A patch made mostly of β-strands poses an awkward chemical problem for a binder. Any exposed backbone wants hydrogen-bond partners, while the side chains here mix small hydrophobic groups and threonines with arginine, lysine and aspartate. A binder has to cover the greasy parts without stranding a charge. The patch belongs to the head-tail adaptor protein of Parvularcula marina, and the binder is a 118-residue nanobody, numbered straight along its chain.

Target sequence: MISSLRDRLTLLSPVRTADAGGGYEVSYTPKATVAARGTSLSGARRPLADRDIPVRRRRFVLRYRDDLIFEMRLTHQDTTYQITDIQEDEQRRFHTVTAEELRP

Starting nanobody: EVQLVESGGGLVQPGGSLRLSCAASGYTSSISNPGWYRQAPGKGREFVAAIMLGSSIYYADSVKGRFTISRDNSKNTVYLQMNSLRAEDTAVYYCAATKGGGDDFGYWGQGTQVTVSS

The predicted pose of the binder on its target:
């Protein structure tokens, strides 16, 4: 299992900073690097105007960590993904994360 | 054992520049995923900059365009060039690195004080 984690990801954490208007801004900063096994998922589409635009989706298997949350982002080969699903196996050894590419 | 040692801190006037250095020892290879964090009095530790996975460079929004992170693998040293310094940059600056290619920032230096004051 571990020897099949051939991809490297940067795990990004959200940071909220107060703004002058009493709200906040969110930025993303590196928290960790993780080894993962990535697999492309097909079939994802998102409507834009009068056409469907393909959305790159990937599944990443990585070792369990108790601080993984949906608000984090992943970077793989300079592409940043938002997390859409987080699952863990029954023995809490691995996460299976589904993520979608964030458009530029 | 891995040790990170920062240097180059000091007192500087607003608009001035400083260059911080972080020397790493005890790695069997180059320093992994080096970064800089800072902590001002009464504040939490704040991310400043990092080089991730060999080449991806990240900066906090508050320092973009003013600070530059770089590395010299032959010296196993990481730098932070700080230009156009402001009072809000006053903090203890920490060098950090991951223990390997698949971990959190687990190695930390002792810190170096940067004070920006007229």
């Amino acid at each position: 299992m571990i020897s099949s984690l051939r991809d490297r990801l940067t795990l990004l954490s959200p940071v909220r900073t107060a703004d002058a208007g009493g709200g906040y801004e969110v930025s993303y900063t590196p928290k960790a690097t993780v080894a993962a096994r990535g697999t492309s998922l097909s079939g994802a589409r998102r409507p834009l105007a009068d056409r469907d635009i393909p959305v790159r989706r990937r599944r990443f298997v990585l070792r369990y960590r108790d601080d993984l949350i949906f608000e984090m982002r992943l970077t793989h080969q300079d592409t940043t993904y938002q997390i859409t699903d987080i699952q863990e196996d029954e023995q809490r050894r691995f996460h299976t994360v589904t993520a979608e590419e964030l458009r530029p | 054992e891995v040790q990170l040692v920062e240097s180059g801190g000091g007192l500087v006037q607003p608009g001035g520049s400083l260059r911080l250095s972080c020397a790493a020892s005890g790695y069997t290879s180059s320093i992994s995923n080096p970064g800089w964090y800072r902590q001002a009095p009464g504040k939490g530790r704040e991310f400043v900059a990092a080089i991730m996975l060999g080449s991806s460079i990240y900066y906090a929004d508050s320092v973009k365009g003013r600070f530059t992170i770089s590395r010299d693998n032959s010296k196993n040293t990481v730098y932070l060039q700080m230009n156009s310094l402001r009072a809000e940059d006053t903090a203890v600056y920490y060098c950090a690195a991951t223990k390997g290619g698949g971990d959190d920032f687990g190695y930390w230096g002792q810190g170096t004080q940067v004070t920006v004051s007229s």

Every structure and binding outcome here comes from a computer prediction, and none has been measured.

In the starting model, the binder's framework residue Phe47 rests on the target's Thr29 and Pro30, and CDR2 covers the area around target Arg8, Thr10 and Leu12. CDR3 hydrogen-bonds to target Thr33, and its Asp104 forms a salt bridge with target Arg65. Each variant is built on the template, meaning the best design so far, which is initially this one.

The predicted binding verdict on N33D/G102D is much worse. The binder's Asn33, in CDR1, and Gly102, in CDR3, both only graze the target near its Thr33. Two new carboxylates so close together may be costly, but the variant has no reliable pose to check.

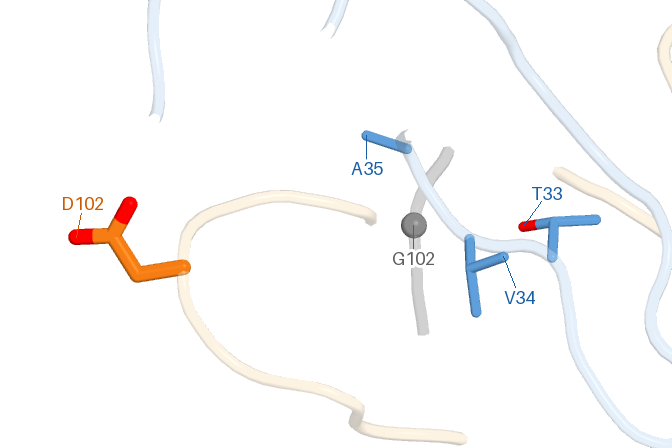
G102D, laid onto the template's pose beside target Thr33, Val34 and Ala35, with the old side chain gray, the new one orange and target residues blue. The close-ups each come from a single predicted structure, whose polar contacts are dashed; the description keeps to bonds found in a majority of the models.

Relative to the template, L53V/G101P/G102D is predicted to weaken the interaction. Binder Asp102 gains a salt bridge with target Arg8. However, the shorter Val53 in CDR2 no longer reaches target Leu9, and Pro101 in CDR3 loses the backbone hydrogen bond that glycine makes to target Thr33. Those losses seem to outweigh the new charge pair.

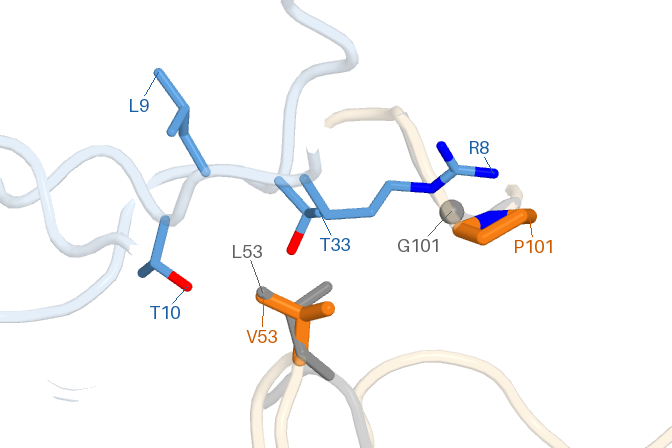
L53V and G101P near target Arg8, Leu9, Thr10 and Thr33.

For S56D/G101A/G102P, the computed call is a large loss, with no dependable pose. The binder's Ser56, in CDR2, hydrogen-bonds to target Asp78, so an aspartate there would face a like charge. Replacing two adjacent glycines also restricts how CDR3 can bend.

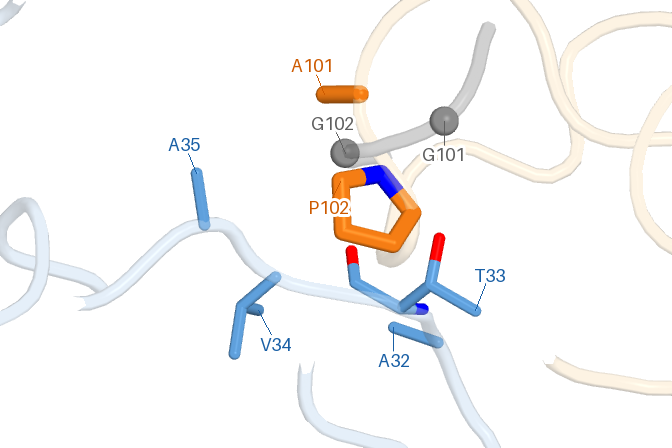
G102P and G101A, laid onto the template's pose by target Ala32 through Ala35.

Against the template, M52R/F105H is predicted to make a far poorer binder. Met52 of CDR2 lies on target Thr10 and Pro30, which offer arginine no countercharge, while Phe105 of CDR3 only brushes target Pro30 and Lys31. A poorly solvated charge is a plausible cause, though the model settles on no pose.

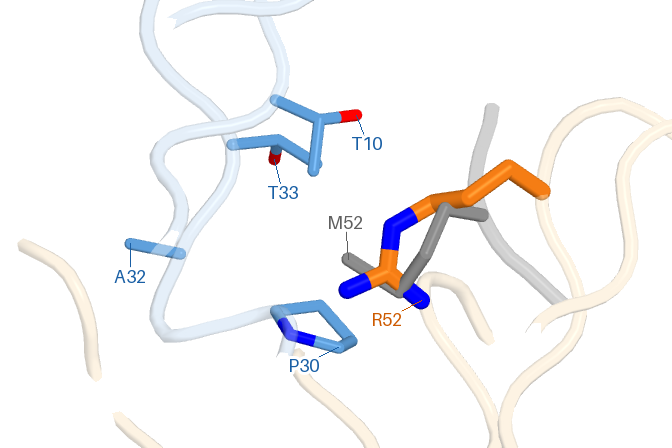
M52R, laid onto the template's pose among target Thr10, Pro30, Ala32 and Thr33.

With L53W/Y58F/G101V, the modelled verdict is improved binding. The binder's Trp53 spreads over target Arg8, Thr33 and Val34 and makes a backbone hydrogen bond to Arg8. Phe58 in CDR2 keeps tyrosine's contacts with target Thr10, Leu12 and Pro30 and adds Thr75, while Val101 trades glycine's hydrogen bond for packing on target Val34.

The backbone pairing with target Thr33 also moves from binder Asp103 to Gly102, which picks up a bond to target Arg65, and binder Met52 reaches target Ala32. More nonpolar coverage and a resettled loop probably both help, though no single change can claim the gain. This variant becomes the template.

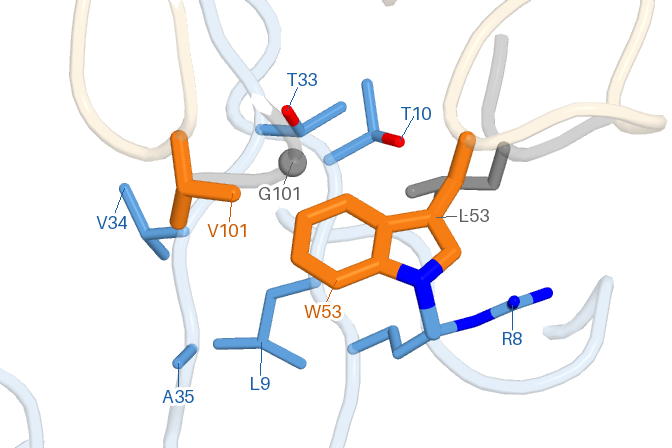
L53W and G101V with target Arg8 through Thr10 and Thr33 through Ala35.

Compared with this new template, N33D/S56L is expected to strengthen the interaction. Binder Asn33 by now hydrogen-bonds to target Thr33, and aspartate keeps that bond while fitting more closely. Leu56 only skims target Thr10 and Asp78, and binder Trp53 gains packing and a hydrogen bond to the backbone of target Leu9. Both changes carry forward, so N33D is evidently acceptable in this setting.

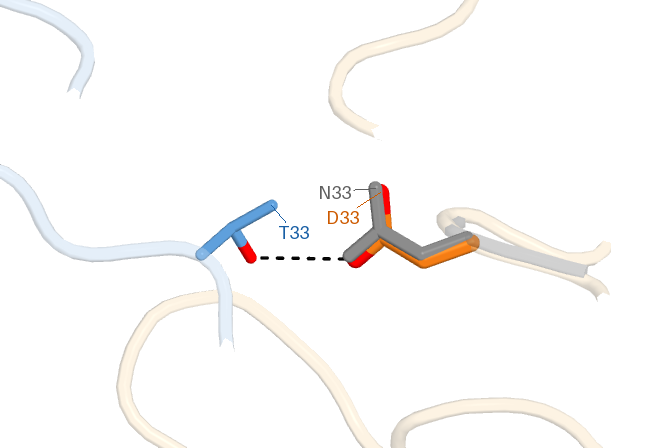
N33D in the binder next to target Thr33.

The prediction for A50V/W53R/V101A is sharply weakened binding, without a trustworthy pose. The variant gives up the binder's broad indole, puts a positive charge beside target Arg8, and trims the valine that covers target Val34 and Ala35. It also enlarges CDR2's Ala50, which lightly touches target Pro30. Any of these could hurt.

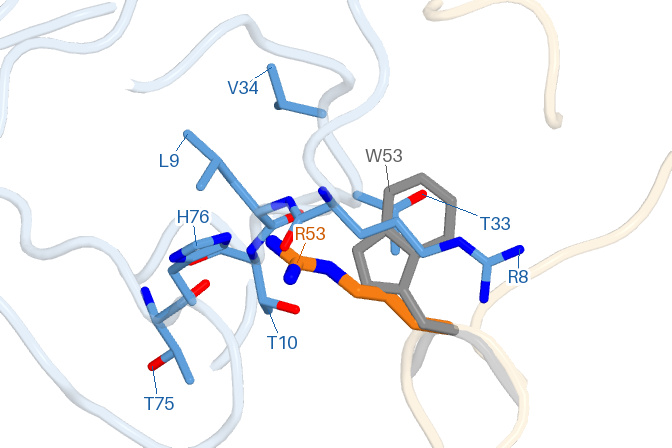
W53R, laid onto the template's pose near target Arg8, Leu9, Thr33 and Val34.

G100S/D104Y is predicted to leave a much poorer binder than the template, and its placement is uncertain. The binder's Asp104 now bridges both Lys31 and Arg65 of the target, despite sitting near target Asp67, and tyrosine cannot supply that charge. Gly100 of CDR3 scarcely meets target Thr33, but may matter for the loop's shape.

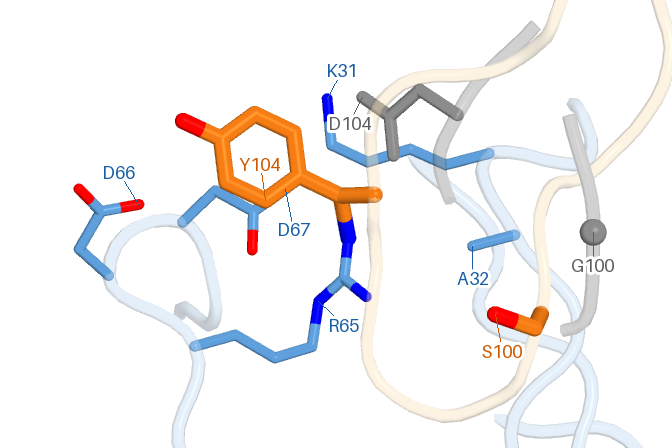
D104Y and G100S with target Lys31, Ala32, Arg65 and Asp67.

For G100V/V101I, the computed verdict is far worse. Isoleucine adds just one carbon to the binder's contact with target Val34 and Ala35, whereas valine at 100 puts a branched side chain on a previously flexible backbone. Strain or crowding could be responsible, but there is no credible pose to tell them apart.

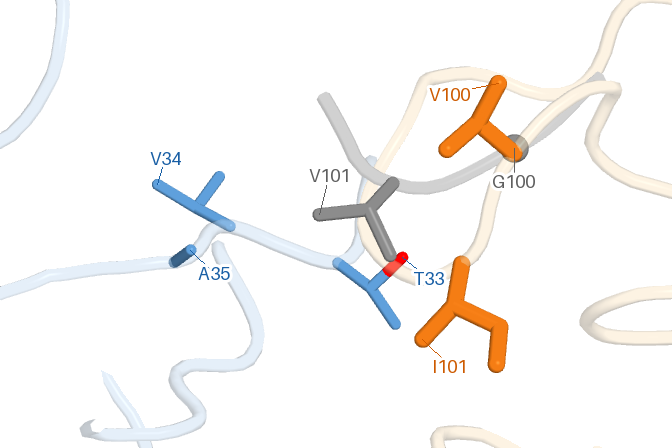
V101I and G100V, laid onto the template's pose by target Thr33, Val34 and Ala35.

Relative to the template, F58L/G100L/D104H makes the modelled interaction much weaker, and no clear pose emerges. The binder loses its flat ring over target Thr10, Leu12 and Pro30, along with the glycine at 100. Histidine, usually neutral, is also an unlikely substitute for the aspartate between target Lys31 and Arg65.

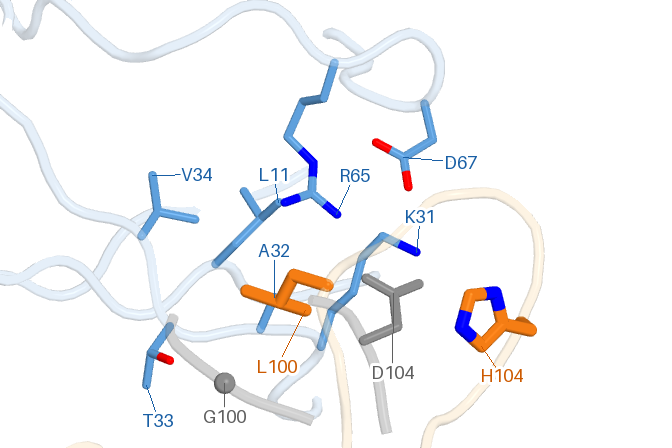
D104H and G100L, laid onto the template's pose near target Lys31, Thr33, Arg65 and Asp67.

The call on D33E/F58W/G102W is a steep drop in predicted binding. All three binder side chains grow, and the pose becomes unreliable. Glutamate may overshoot the hydrogen bond to target Thr33, and tryptophan may not fit either on the Leu12 patch or at binder 102, whose backbone lies against target Thr33 and Arg65.

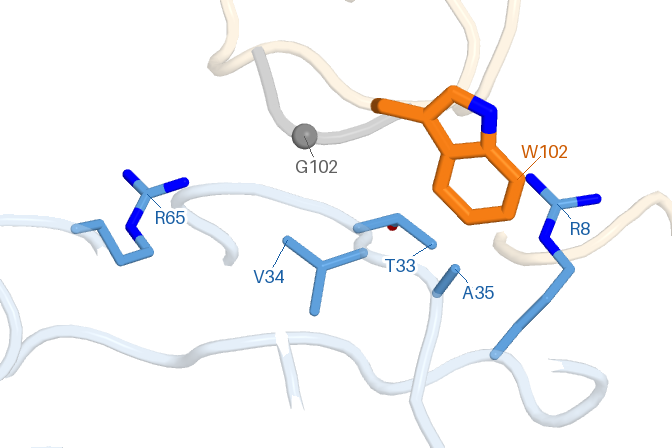
G102W with target Arg8, Thr33, Val34, Ala35 and Arg65.

Against the template, M52L/G100F/D104T is expected to bind far less well. The binder's unbranched Met52 touches target Thr10, Pro30, Ala32 and Thr33, a fit that leucine may not copy. Gly100 and the charge at 104 disappear too, and without a convincing pose the blame cannot be divided.

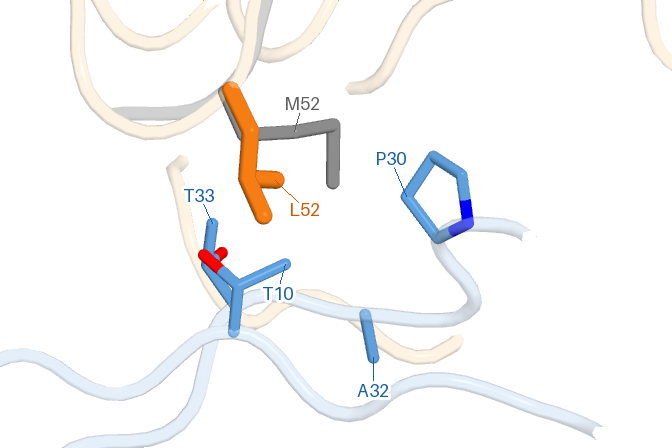
M52L, laid onto the template's pose among target Thr10, Pro30, Ala32 and Thr33.

The modelled verdict for L56Y/F58L/D104E is much worse, again with no settled pose. Glutamate preserves the binder's charge toward target Lys31 and Arg65, but its extra length could misplace it near target Asp67. The variant also removes the Phe58 ring and adds bulk near target Asp78, so it does not test glutamate cleanly.

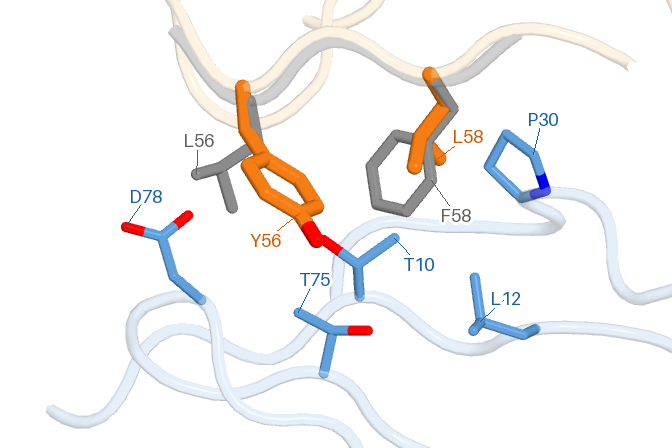
F58L and L56Y, laid onto the template's pose by target Thr10, Leu12, Pro30 and Asp78.

Next to the template, L56N/G102E weakens the predicted interaction. Binder Glu102 packs on target Val34, hydrogen-bonds to the backbone of Ala35 and keeps the bond to Arg65, but the backbone pairing with target Thr33 is gone. Binder Asp33 also lets go of Thr33, Met52 leaves target Thr10, and Asn56 makes little contact. Loosening around target Thr33 seems to cost more than the new contacts return.

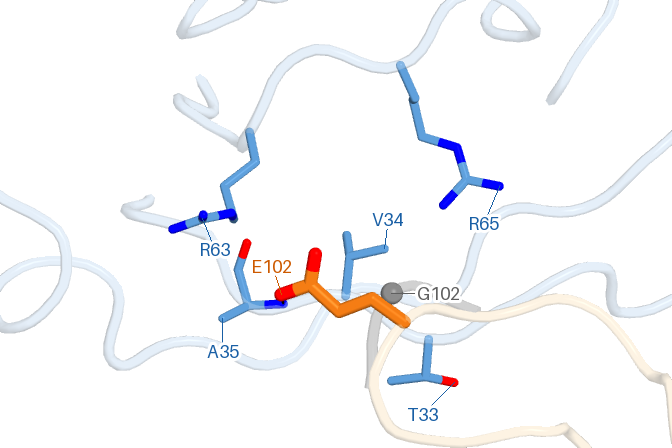
G102E with target Thr33, Val34, Ala35, Arg63 and Arg65.

For A50G/D104Y, the computed call is greatly weakened binding and no firm pose. Binder Ala50 has only a marginal contact with target Pro30 to lose, although glycine could loosen its strand. The likelier cause is the removal of Asp104's salt bridges to target Lys31 and Arg65.

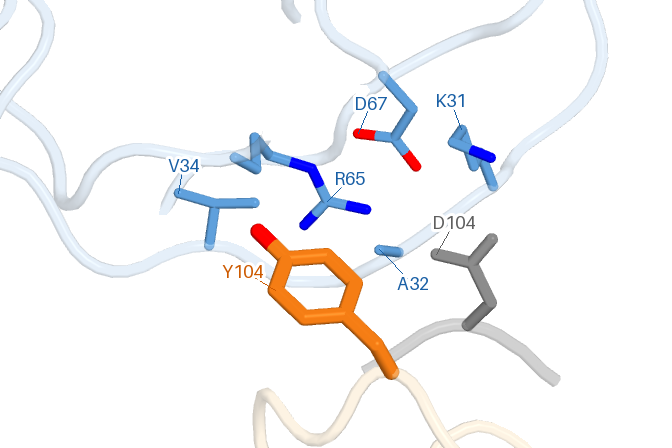
D104Y, laid onto the template's pose near target Lys31, Arg65 and Asp67.

Against the template, G102D/D103S is predicted to give a better binder. Its Asp102 hydrogen-bonds to the backbone of target Ala35, as glutamate does, yet keeps the backbone pairing with target Thr33. Ser103 is as peripheral as the aspartate it replaces, so the charge effectively moves to a position with a partner. Binder Val101 also gains target Arg8.

There are costs: binder 102 loses its bond to target Arg65, Trp53 loses its bond to target Leu9, and Asp33 and Met52 pack less on target Thr33. G102D also appears in two earlier variants that fare worse, so its value probably depends on its neighbors. The pair joins the template.

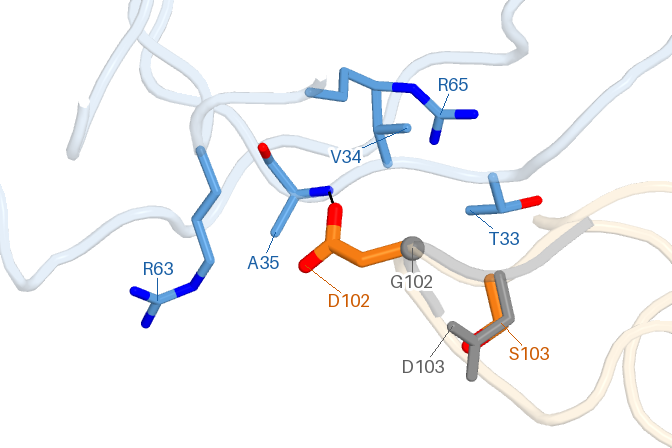
G102D and D103S with target Thr33, Val34, Ala35, Arg63 and Arg65.

On M52Y/D102L/D104W, the predicted verdict is far worse, with the pose in doubt. The binder loses both CDR3 carboxylates, which serve the target's Ala35 backbone, Lys31 and Arg65. A rigid tyrosine must also fit where methionine lies against target Thr10, Pro30 and Ala32.

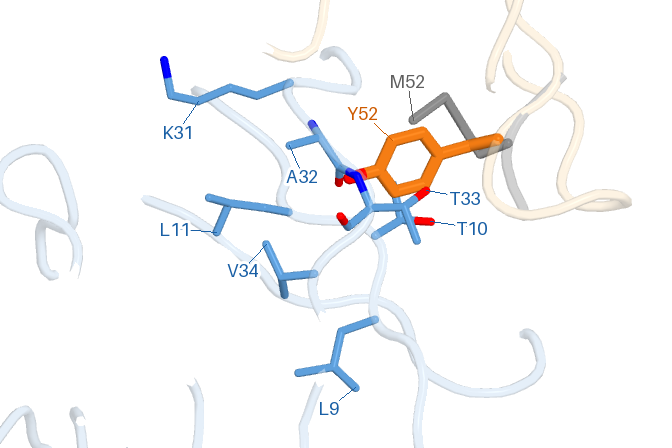
M52Y, laid onto the template's pose near target Thr10, Lys31, Ala32 and Thr33.

Relative to the template, D102Y/S103D/D104T is expected to make the interaction much weaker, and it yields no reliable pose. The loop keeps one aspartate, but at binder 103, where it previously hardly met the target. With the partners for target Ala35, Lys31 and Arg65 removed, this suggests that a charge helps only when well placed.

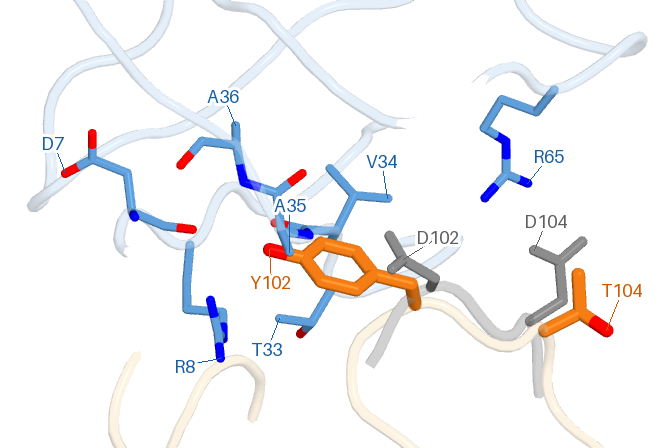
D102Y and D104T, laid onto the template's pose near target Thr33, Val34, Ala35 and Arg65.

The best design overall carries N33D/L53W/S56L/Y58F/G101V/G102D/D103S. It is predicted to bind far better than the starting nanobody, and its interface is modelled with confidence.

Final sequence: EVQLVESGGGLVQPGGSLRLSCAASGYTSSISDPGWYRQAPGKGREFVAAIMWGSLIFYADSVKGRFTISRDNSKNTVYLQMNSLRAEDTAVYYCAATKGVDSDFGYWGQGTQVTVSS

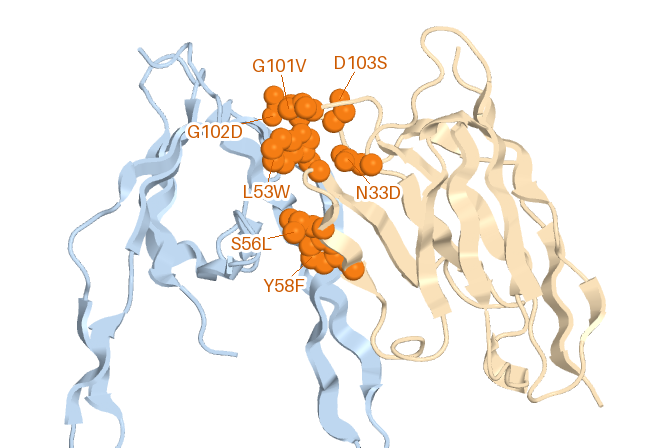
The whole final complex, with the target pale blue, the binder pale orange and side chains that differ from the start as orange spheres.

The predictions favor a binder that covers this target's strands with nonpolar side chains. Phe47, Met52 and Phe58 share target Pro30 and its surroundings, a large aromatic at 53 covers target Arg8 and Thr33, and a valine at 101 meets target Arg8, Val34 and Ala35. At the margins, the binder's Leu56 rests on target Asp78 and its Phe105 on target Lys31.

They also favor short acidic side chains in specific places: binder Asp33 at target Thr33, Asp102 at the backbone of target Ala35, and Asp104 between target Lys31 and Arg65. The CDR3 backbone should stay paired with target Thr33, and a serine suffices at binder 103.

What the predictions discourage is replacing the binder's Asp104, Gly100 or Met52, putting arginine at 52 or 53, swapping Phe58 for leucine or tryptophan, or adding a bulky residue at 102. Each of these appears only alongside other changes, so they are cautions drawn from patterns, with Asp104 and Gly100 the most consistently implicated.